# Replacements in an antibody Fv against a Pseudomonas viridiflava Hpt domain-containing protein

Target, the Hpt domain-containing protein (residues written without a prefix): EGLRLAAGKPDLAADMLAMSLASLDADREAIRAARANDDIQGLIERVHRLHGATRYCGVPQLRTACQRAETLLKQNAPHTEDALDDLDKAITRLEAEARVTA

Starting Fv (heavy chain H: and light chain L:, each numbered sequentially): VH: QVQLVQSGAELKKPGASVKLSCKASGYTFTNYPMSWVKQATGQGLEWIGEINPDDGETYYNEKFKGRATLTADKSTSTAYMELRSLRSEDSAVYFCARKGVYGTLTIWGTGTTVTVSS VL: DIQMTQSPSSLSASVGDRVTITCKASDHIDNVLAWYQQKPGQAPRLLISGAKRLKTGVPSRFSGSGTGKDYTLTISSLQPEDFATYYCQQYYTYTDTFGGGTKVEIK

Co-folded model of the target and the binder:
């Protein structure tokens, strides 16, 4: 979605993708650190930030994973761990796809 | 540095009440539910109940409902478990345990021994 | 409440043995199951969450499996420090429940 929003301007799309990748890596590491520290508030805040960022990018799988993780975290719900694992995988998949197209 | 420090051993007579404390440090007390778990000598773990310190919401094992009361004091970051009408089968070690982000019990206190004898 | 039936209640094993412990829920718990280890005089230690997820710092000889109502903890090659009591716990409902425990003793 983010790449489509920049359609017709290859240099701008490459810049948006590069910025997105740097942000994704930082968010993934912050999420992993919050998980390791059992830091529920930090985890909610980081997932929420990432979820908001997905509205600027054509990344429906990542957006869906963020939505699910945020919802379950706030409810202290069953399957929160599954949702966070799926989120990590979604970030990793997006990074791998972006490297191939770059 | 996350710690749960529990009150000292208690010796009680049948019919009495006991109130155990669990003081939390190293984290934001109101962000995590606190569970209480009983373990009688040579026996397994038995979940008593859980309190959310933020709003005071509680859930109880039906076996203990009506006899156990869980409370929390935000100002001292301390959870309490009161057990009334004590019987000999209430003799046990009682643990407090913090519920982690995934819903499992990740941080445990060292336990308080309660002995009920006539 | 969902009851957890754990078996066996005790077993004797030697260092190097493969050990399996089972836990059966009275209703479906959708893999929302934890395994704990407890040594004498200590509080329990979380080993596995979500039926299969090994926690950080837990040796890889521990593994969990299962689905629906039937769950298994496996220790692939028992070590001296693994002689302890093991508990399953469902946390699918608001009223958590533990299995009765399995004491693993040295033969």

All structures and outcomes below came from computational prediction, and none was confirmed by experiment.

## Variant 1

Carrying H:R98L/H:G100R, the binder was predicted to bind far worse than its parent, the starting sequence. In CDR-H3, H:R98 had formed a salt bridge with D38, while H:G100 had only grazed D38 and N76. The variant had no reliable pose, perhaps because leucine could not pair with the carboxylate or arginine crowded the glycine's place.

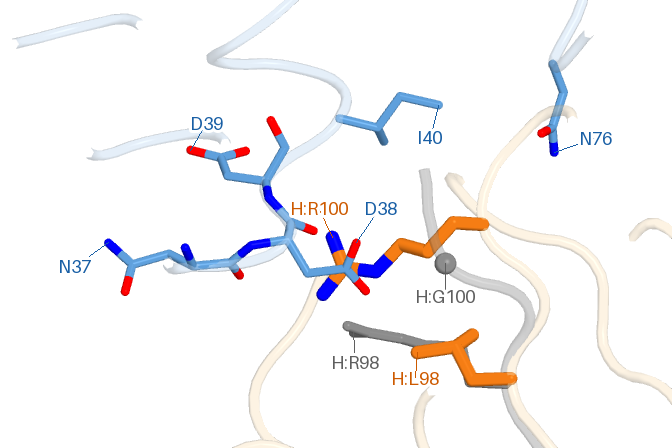
H:R98L/H:G100R overlaid on the parent's pose near D38, I40 and N76, with old side chains gray, new ones orange and target residues blue. These views use one predicted model apiece and draw its polar contacts as dashes; the text counts only contacts that most of the models share.

## Variant 2

H:N31T/L:S49K likely made a far poorer binder than the parent sequence. H:N31 in CDR-H1 had brushed I40 and Q41, and the framework residue L:S49 had hydrogen-bonded to E81. No dependable complex emerged. Lysine complements glutamate in charge but may have been too long for this spot.

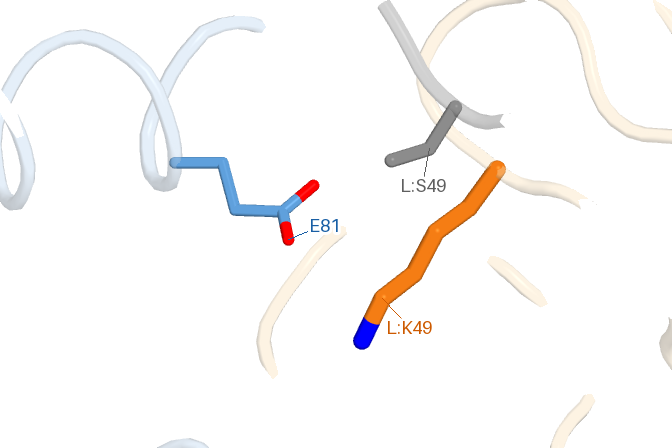
L:S49K beside target E81.

## Variant 3

L:V32H/L:R53N was probably a change much for the worse, and it left the pose uncertain. L:V32 in CDR-L1 had rested against P78 and H79. L:R53 in CDR-L2 had lain against E81 and D82 and formed salt bridges with D82 and D85. Short, neutral asparagine was presumably a poor match for this acidic helix.

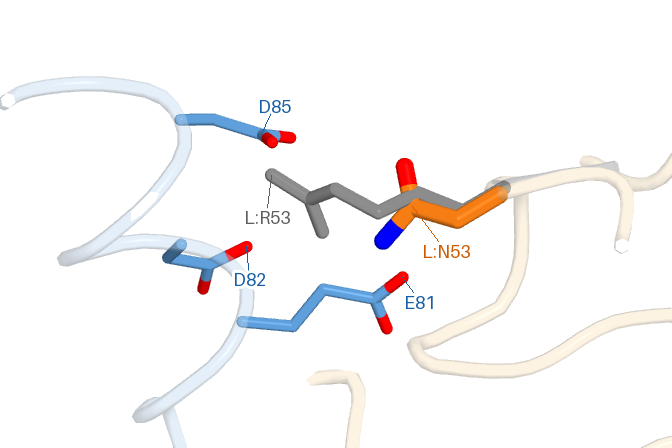
L:R53N overlaid on the parent's pose, with E81, D82 and D85.

## Variant 4

The prediction for L:R53L/L:Y92F was strongly affinity-reducing, with no convincing placement of the binder. L:Y92 in CDR-L3 had scarcely reached P78, so the likelier cause was exchanging the salt bridges of L:R53 for a hydrocarbon among carboxylates.

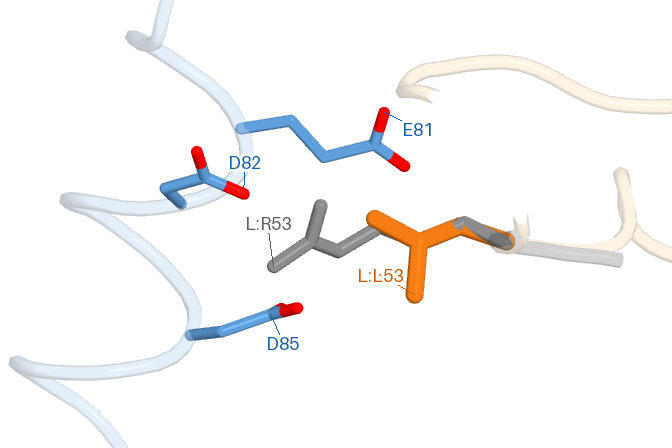
L:R53L on the parent's pose, facing E81, D82 and D85.

## Variant 5

With L:D30T/L:V32N, the binder was expected to bind much more weakly than the parent sequence. In CDR-L1, L:D30 had hydrogen-bonded to and leaned on H79, while L:V32 had covered P78 and H79. No firm pose resulted, possibly because this target loop lost both a carboxylate partner and a nonpolar one.

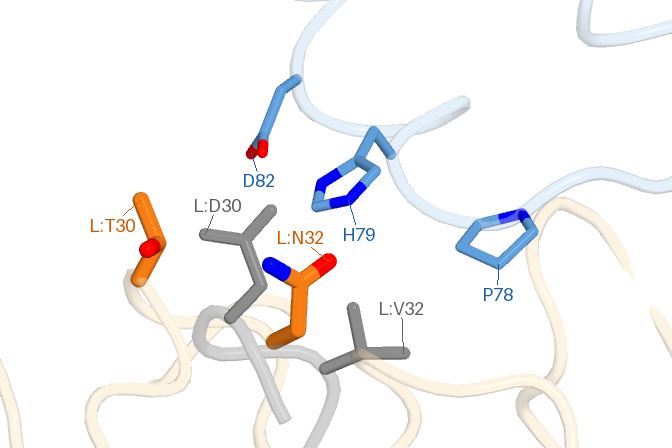
L:D30T/L:V32N near P78, H79 and D82.

## Variant 6

L:D30M/L:R53Q likely gave a far poorer binder, again without a trustworthy pose. Methionine was ill suited to reproduce the hydrogen bond to H79, and glutamine, although polar, offered D82 and D85 no charge. Either loss could have been responsible.

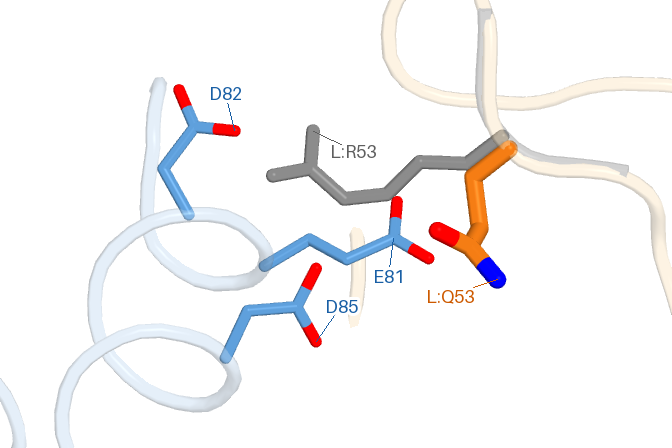
L:R53Q superimposed on the parent's pose beside E81, D82 and D85.

## Variant 7

H:Y32K/H:Y102M probably weakened binding greatly. H:Y32 in CDR-H1 had hydrogen-bonded to the backbone of D38 and I40 and packed against I40. H:Y102 in CDR-H3 had hydrogen-bonded to R35 and lain across T80, E81 and L84. With flexible chains in place of both rings and their hydroxyls, the complex could not be modelled reliably.

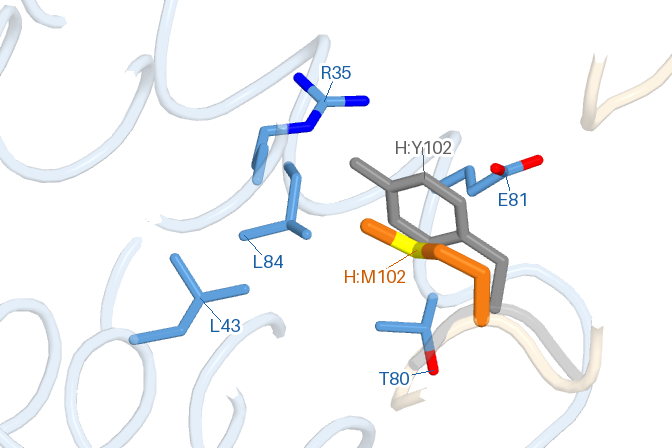
H:Y102M among R35, L43, T80, E81 and L84.

## Variant 8

H:D55N/H:G103R was computed to be strongly affinity-enhancing, and it became the parent sequence. In CDR-H3, H:G103 had only skimmed N76, whereas H:R103 lay along N76, A77 and P78. Its long side chain plausibly filled unused space over this loop. H:55 in CDR-H2 had no lasting contact before or after, although its contribution was not tested separately.

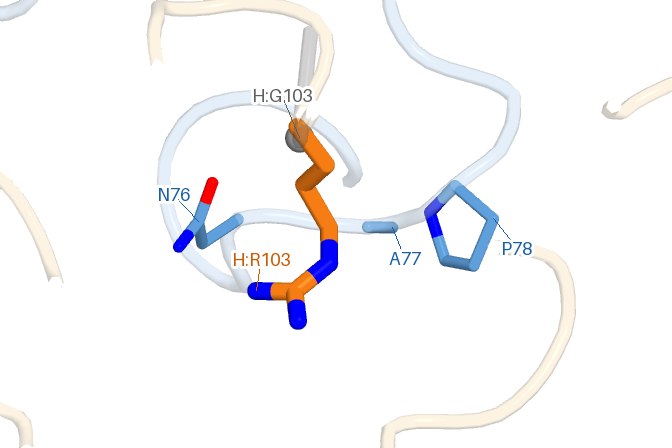
H:G103R with N76, A77 and P78.

## Variant 9

Carrying H:P33N/L:R53K, the binder was predicted to bind better than the parent sequence, and both replacements were kept. H:33 in CDR-H1 hardly touched N76 in either form. L:K53 retained the packing on E81 and the salt bridges to D82 and D85, consistent with a need for positive charge. It lost arginine's packing on D82 and the bridge to E81 seen in this parent, and H:Y102 left T80. The contacts did not explain the gain.

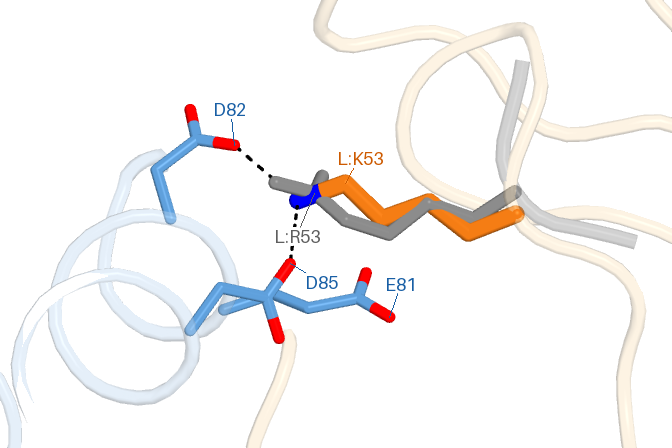
L:R53K facing E81, D82 and D85.

## Variant 10

H:K99I/L:Y92D likely made a better binder, which became the next parent sequence. In CDR-H3, H:K99 had made no steady contact, while H:I99 lightly touched I40 and N76. L:92 remained marginal to P78 and H79, and H:T106 gained packing against D38. A subtle settling of CDR-H3 may have helped, but neither replacement could be credited alone.

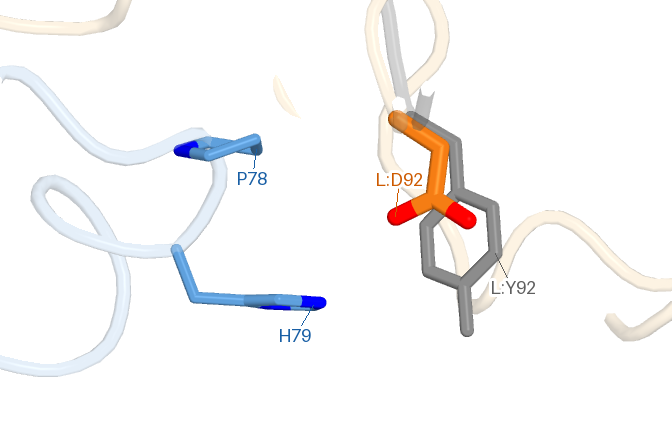
L:Y92D near P78 and H79.

## Variant 11

H:V101T/L:Y91L was probably a large step backward. H:V101 in CDR-H3 had made backbone hydrogen bonds to D38 and N76 and packed against D38, I40 and L43. Threonine added a hydrogen bond to D38 but lost N76 and L43, suggesting that the site preferred a nonpolar group. In CDR-L3, L:Y91 had packed on P78, which leucine scarcely reached.

Elsewhere, H:R103 left A77 and L:K55 lost its salt bridge to E81. New contacts from H:Y102 to T80 and L84, and from the L:G50 backbone to E81, apparently did not compensate.

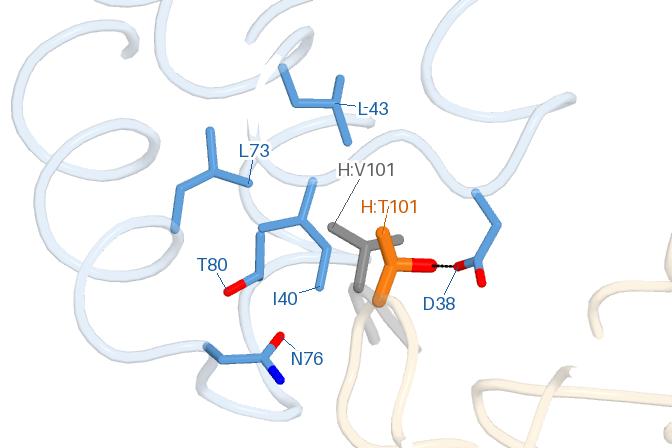
H:V101T surrounded by D38, I40, L43, L73, N76 and T80.

## Variant 12

The model marked H:R103P/L:Y91T as strongly affinity-reducing and found no reliable pose. Both original residues had packed against P78, with H:R103 also covering N76 and A77. The smaller side chains may have left this loop exposed, and proline may have distorted CDR-H3.

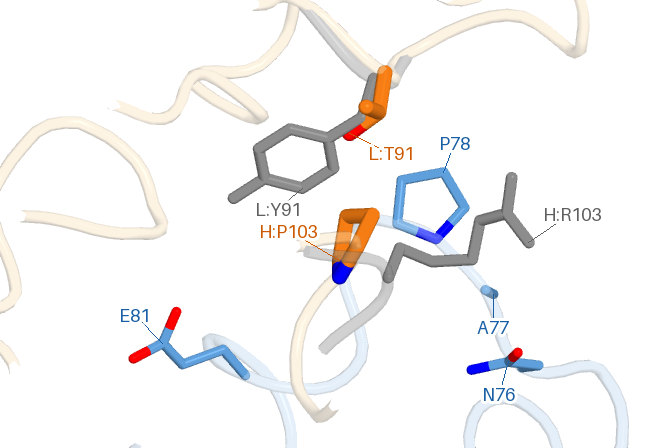
H:R103P/L:Y91T overlaid on the parent's pose, with N76, A77, P78 and E81.

## Variant 13

With H:N33W/L:K53R, the binder was expected to bind worse than the parent sequence. H:W33 packed against N76, where asparagine had held no steady contact. L:R53 still touched E81 but bridged E81 and D85 instead of D82 and D85, while L:K55 lost its bridge to E81. Arginine may have competed with that neighbor, although the tryptophan could also have been costly.

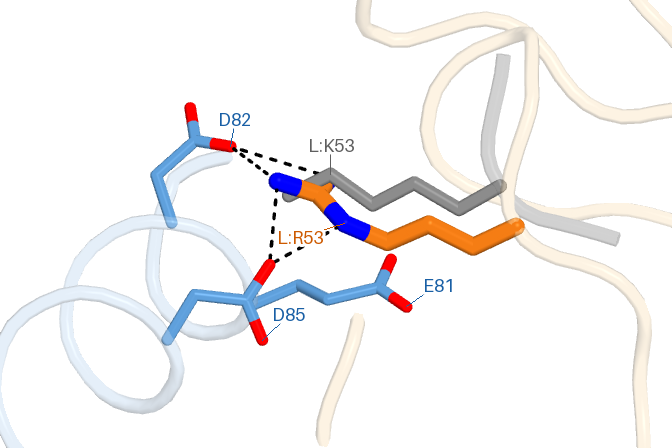
L:K53R beside E81, D82 and D85.

## Variant 14

H:R103V/L:D30T likely produced a far poorer binder, whose placement was uncertain. Valine was probably too short to span N76, A77 and P78, and threonine removed the carboxylate facing H79. Since earlier parents had docked with glycine at H:103, lost reach alone seemed an incomplete explanation.

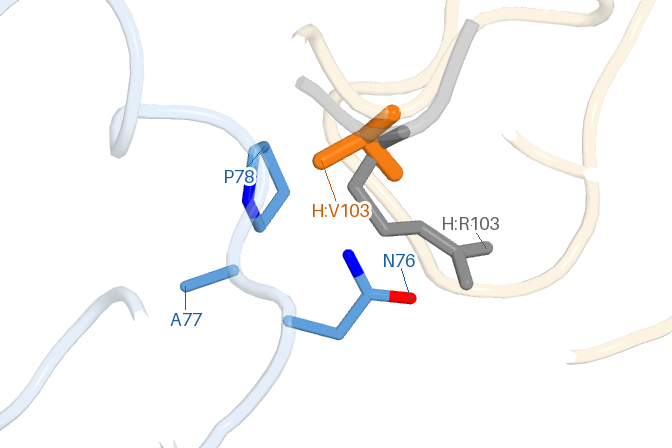
H:R103V on the parent's pose near N76, A77 and P78.

## Variant 15

H:Y32W/H:Y102F was probably much worse for binding and gave no dependable complex. Both positions stayed aromatic but lost their hydroxyls. Phenylalanine could not repeat the side-chain hydrogen bond to R35, and tryptophan may have fitted poorly against the backbone of D38 and I40. Aromatic character alone appeared insufficient.

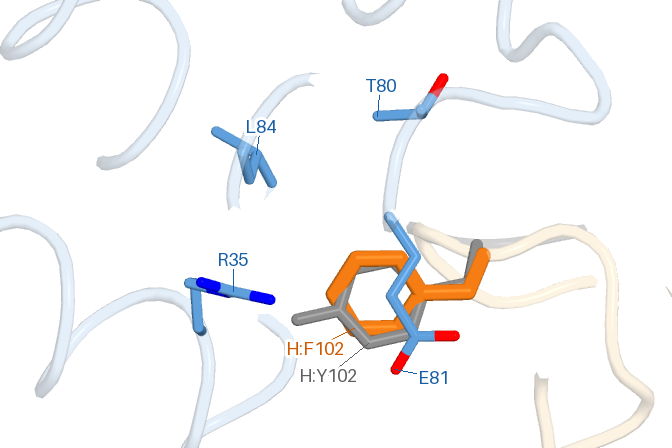
H:Y102F with R35, T80, E81 and L84.

## Variant 16

H:Y32I/L:Y94N was predicted to reduce affinity sharply. H:I32 merely grazed D38, giving up tyrosine's hydrogen bonds and its packing on I40. In CDR-L3, L:N94 lost a faint contact with Q75. H:G100 also lost a backbone hydrogen bond to N76, and H:V101 its packing on D38, suggesting that H:Y32 had helped seat CDR-H3.

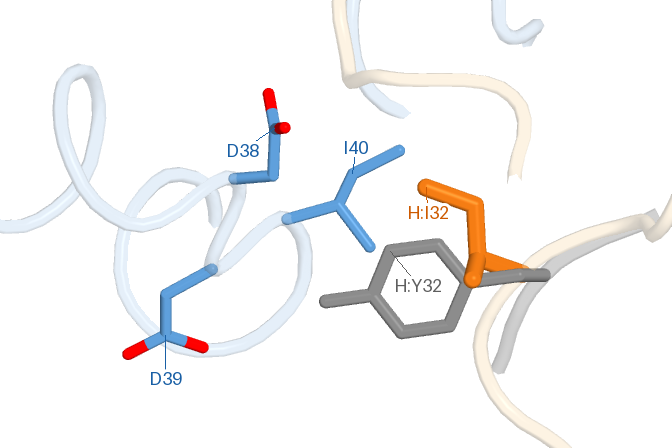
H:Y32I beside D38, D39 and I40.

## Variant 17

Carrying H:Y102D/L:D30Y, the binder was modelled as binding far worse than the parent sequence, with no settled pose. Aspartate at H:102 might have attracted R35, but it lacked tyrosine's reach and put negative charge near E81, where the ring had rested. Tyrosine at L:30 replaced the compact partner of H79 with a bulky one.

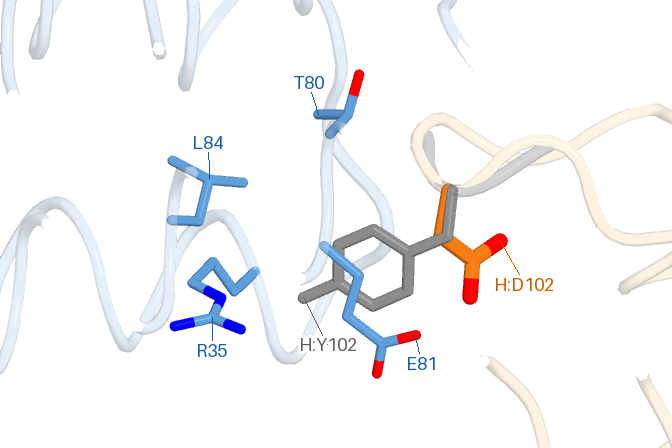
H:Y102D overlaid on the parent's pose among R35, T80, E81 and L84.

## Variant 18

L:S49N/L:Y91F likely made a much poorer binder, and its pose was unreliable. L:S49 had hydrogen-bonded to E81, and L:Y91 had packed against P78. Both replacements were conservative, so the old contacts did not readily explain the size of the drop. As with lysine, L:49 may have lacked room.

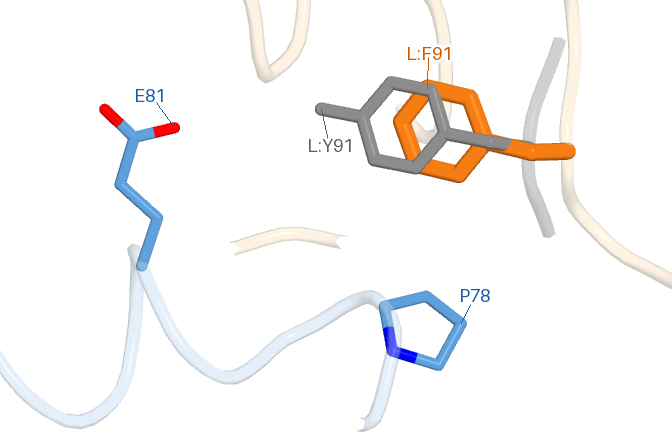
L:S49N's partner replacement, L:Y91F, on the parent's pose with P78 and E81.

## What the predictions favored

Variant 10 was the best design, carrying H:P33N/H:D55N/H:K99I/H:G103R/L:R53K/L:Y92D. It had a confidently modelled interface and was predicted to bind far better than the starting Fv.

Final sequence: VH: QVQLVQSGAELKKPGASVKLSCKASGYTFTNYNMSWVKQATGQGLEWIGEINPDNGETYYNEKFKGRATLTADKSTSTAYMELRSLRSEDSAVYFCARIGVYRTLTIWGTGTTVTVSS VL: DIQMTQSPSSLSASVGDRVTITCKASDHIDNVLAWYQQKPGQAPRLLISGAKKLKTGVPSRFSGSGTGKDYTLTISSLQPEDFATYYCQQYDTYTDTFGGGTKVEIK

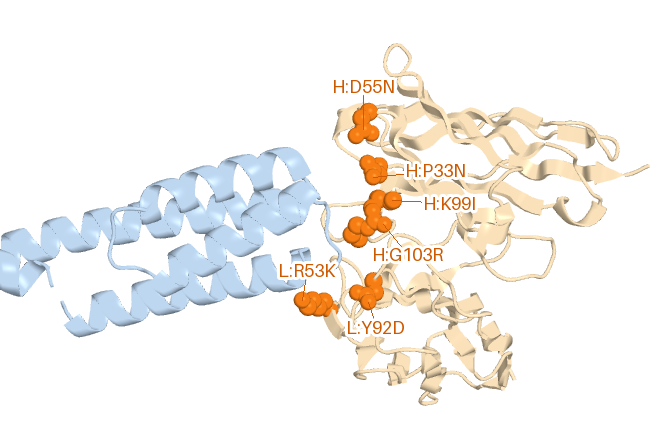
The final complex, with the target pale blue, the binder pale orange and side chains that differ from the start as orange spheres.

Because replacements came in pairs, preferences at single positions remained inferences. Around D38, I40 and L43, the predictions favored tyrosine at H:32, a positive charge at H:98, nonpolar valine at H:101 and a hydrogen bond from H:T106. The N76 to H79 loop was best met by glycine at H:100, long arginine at H:103, packing from L:Y91 and L:V32, and aspartate at L:30. Tyrosine at H:102 linked R35 with E81. The acidic E81, D82 and D85 favored lysines at L:53 and L:55, with a small serine at L:49.

Predicted gains came from variants that changed weakly engaged positions or preserved the charge at L:53. The predictions argued against neutralizing L:53 or H:98, enlarging L:49, and replacing L:D30 or the tyrosines at H:32, H:102 and L:91, even with similar residues.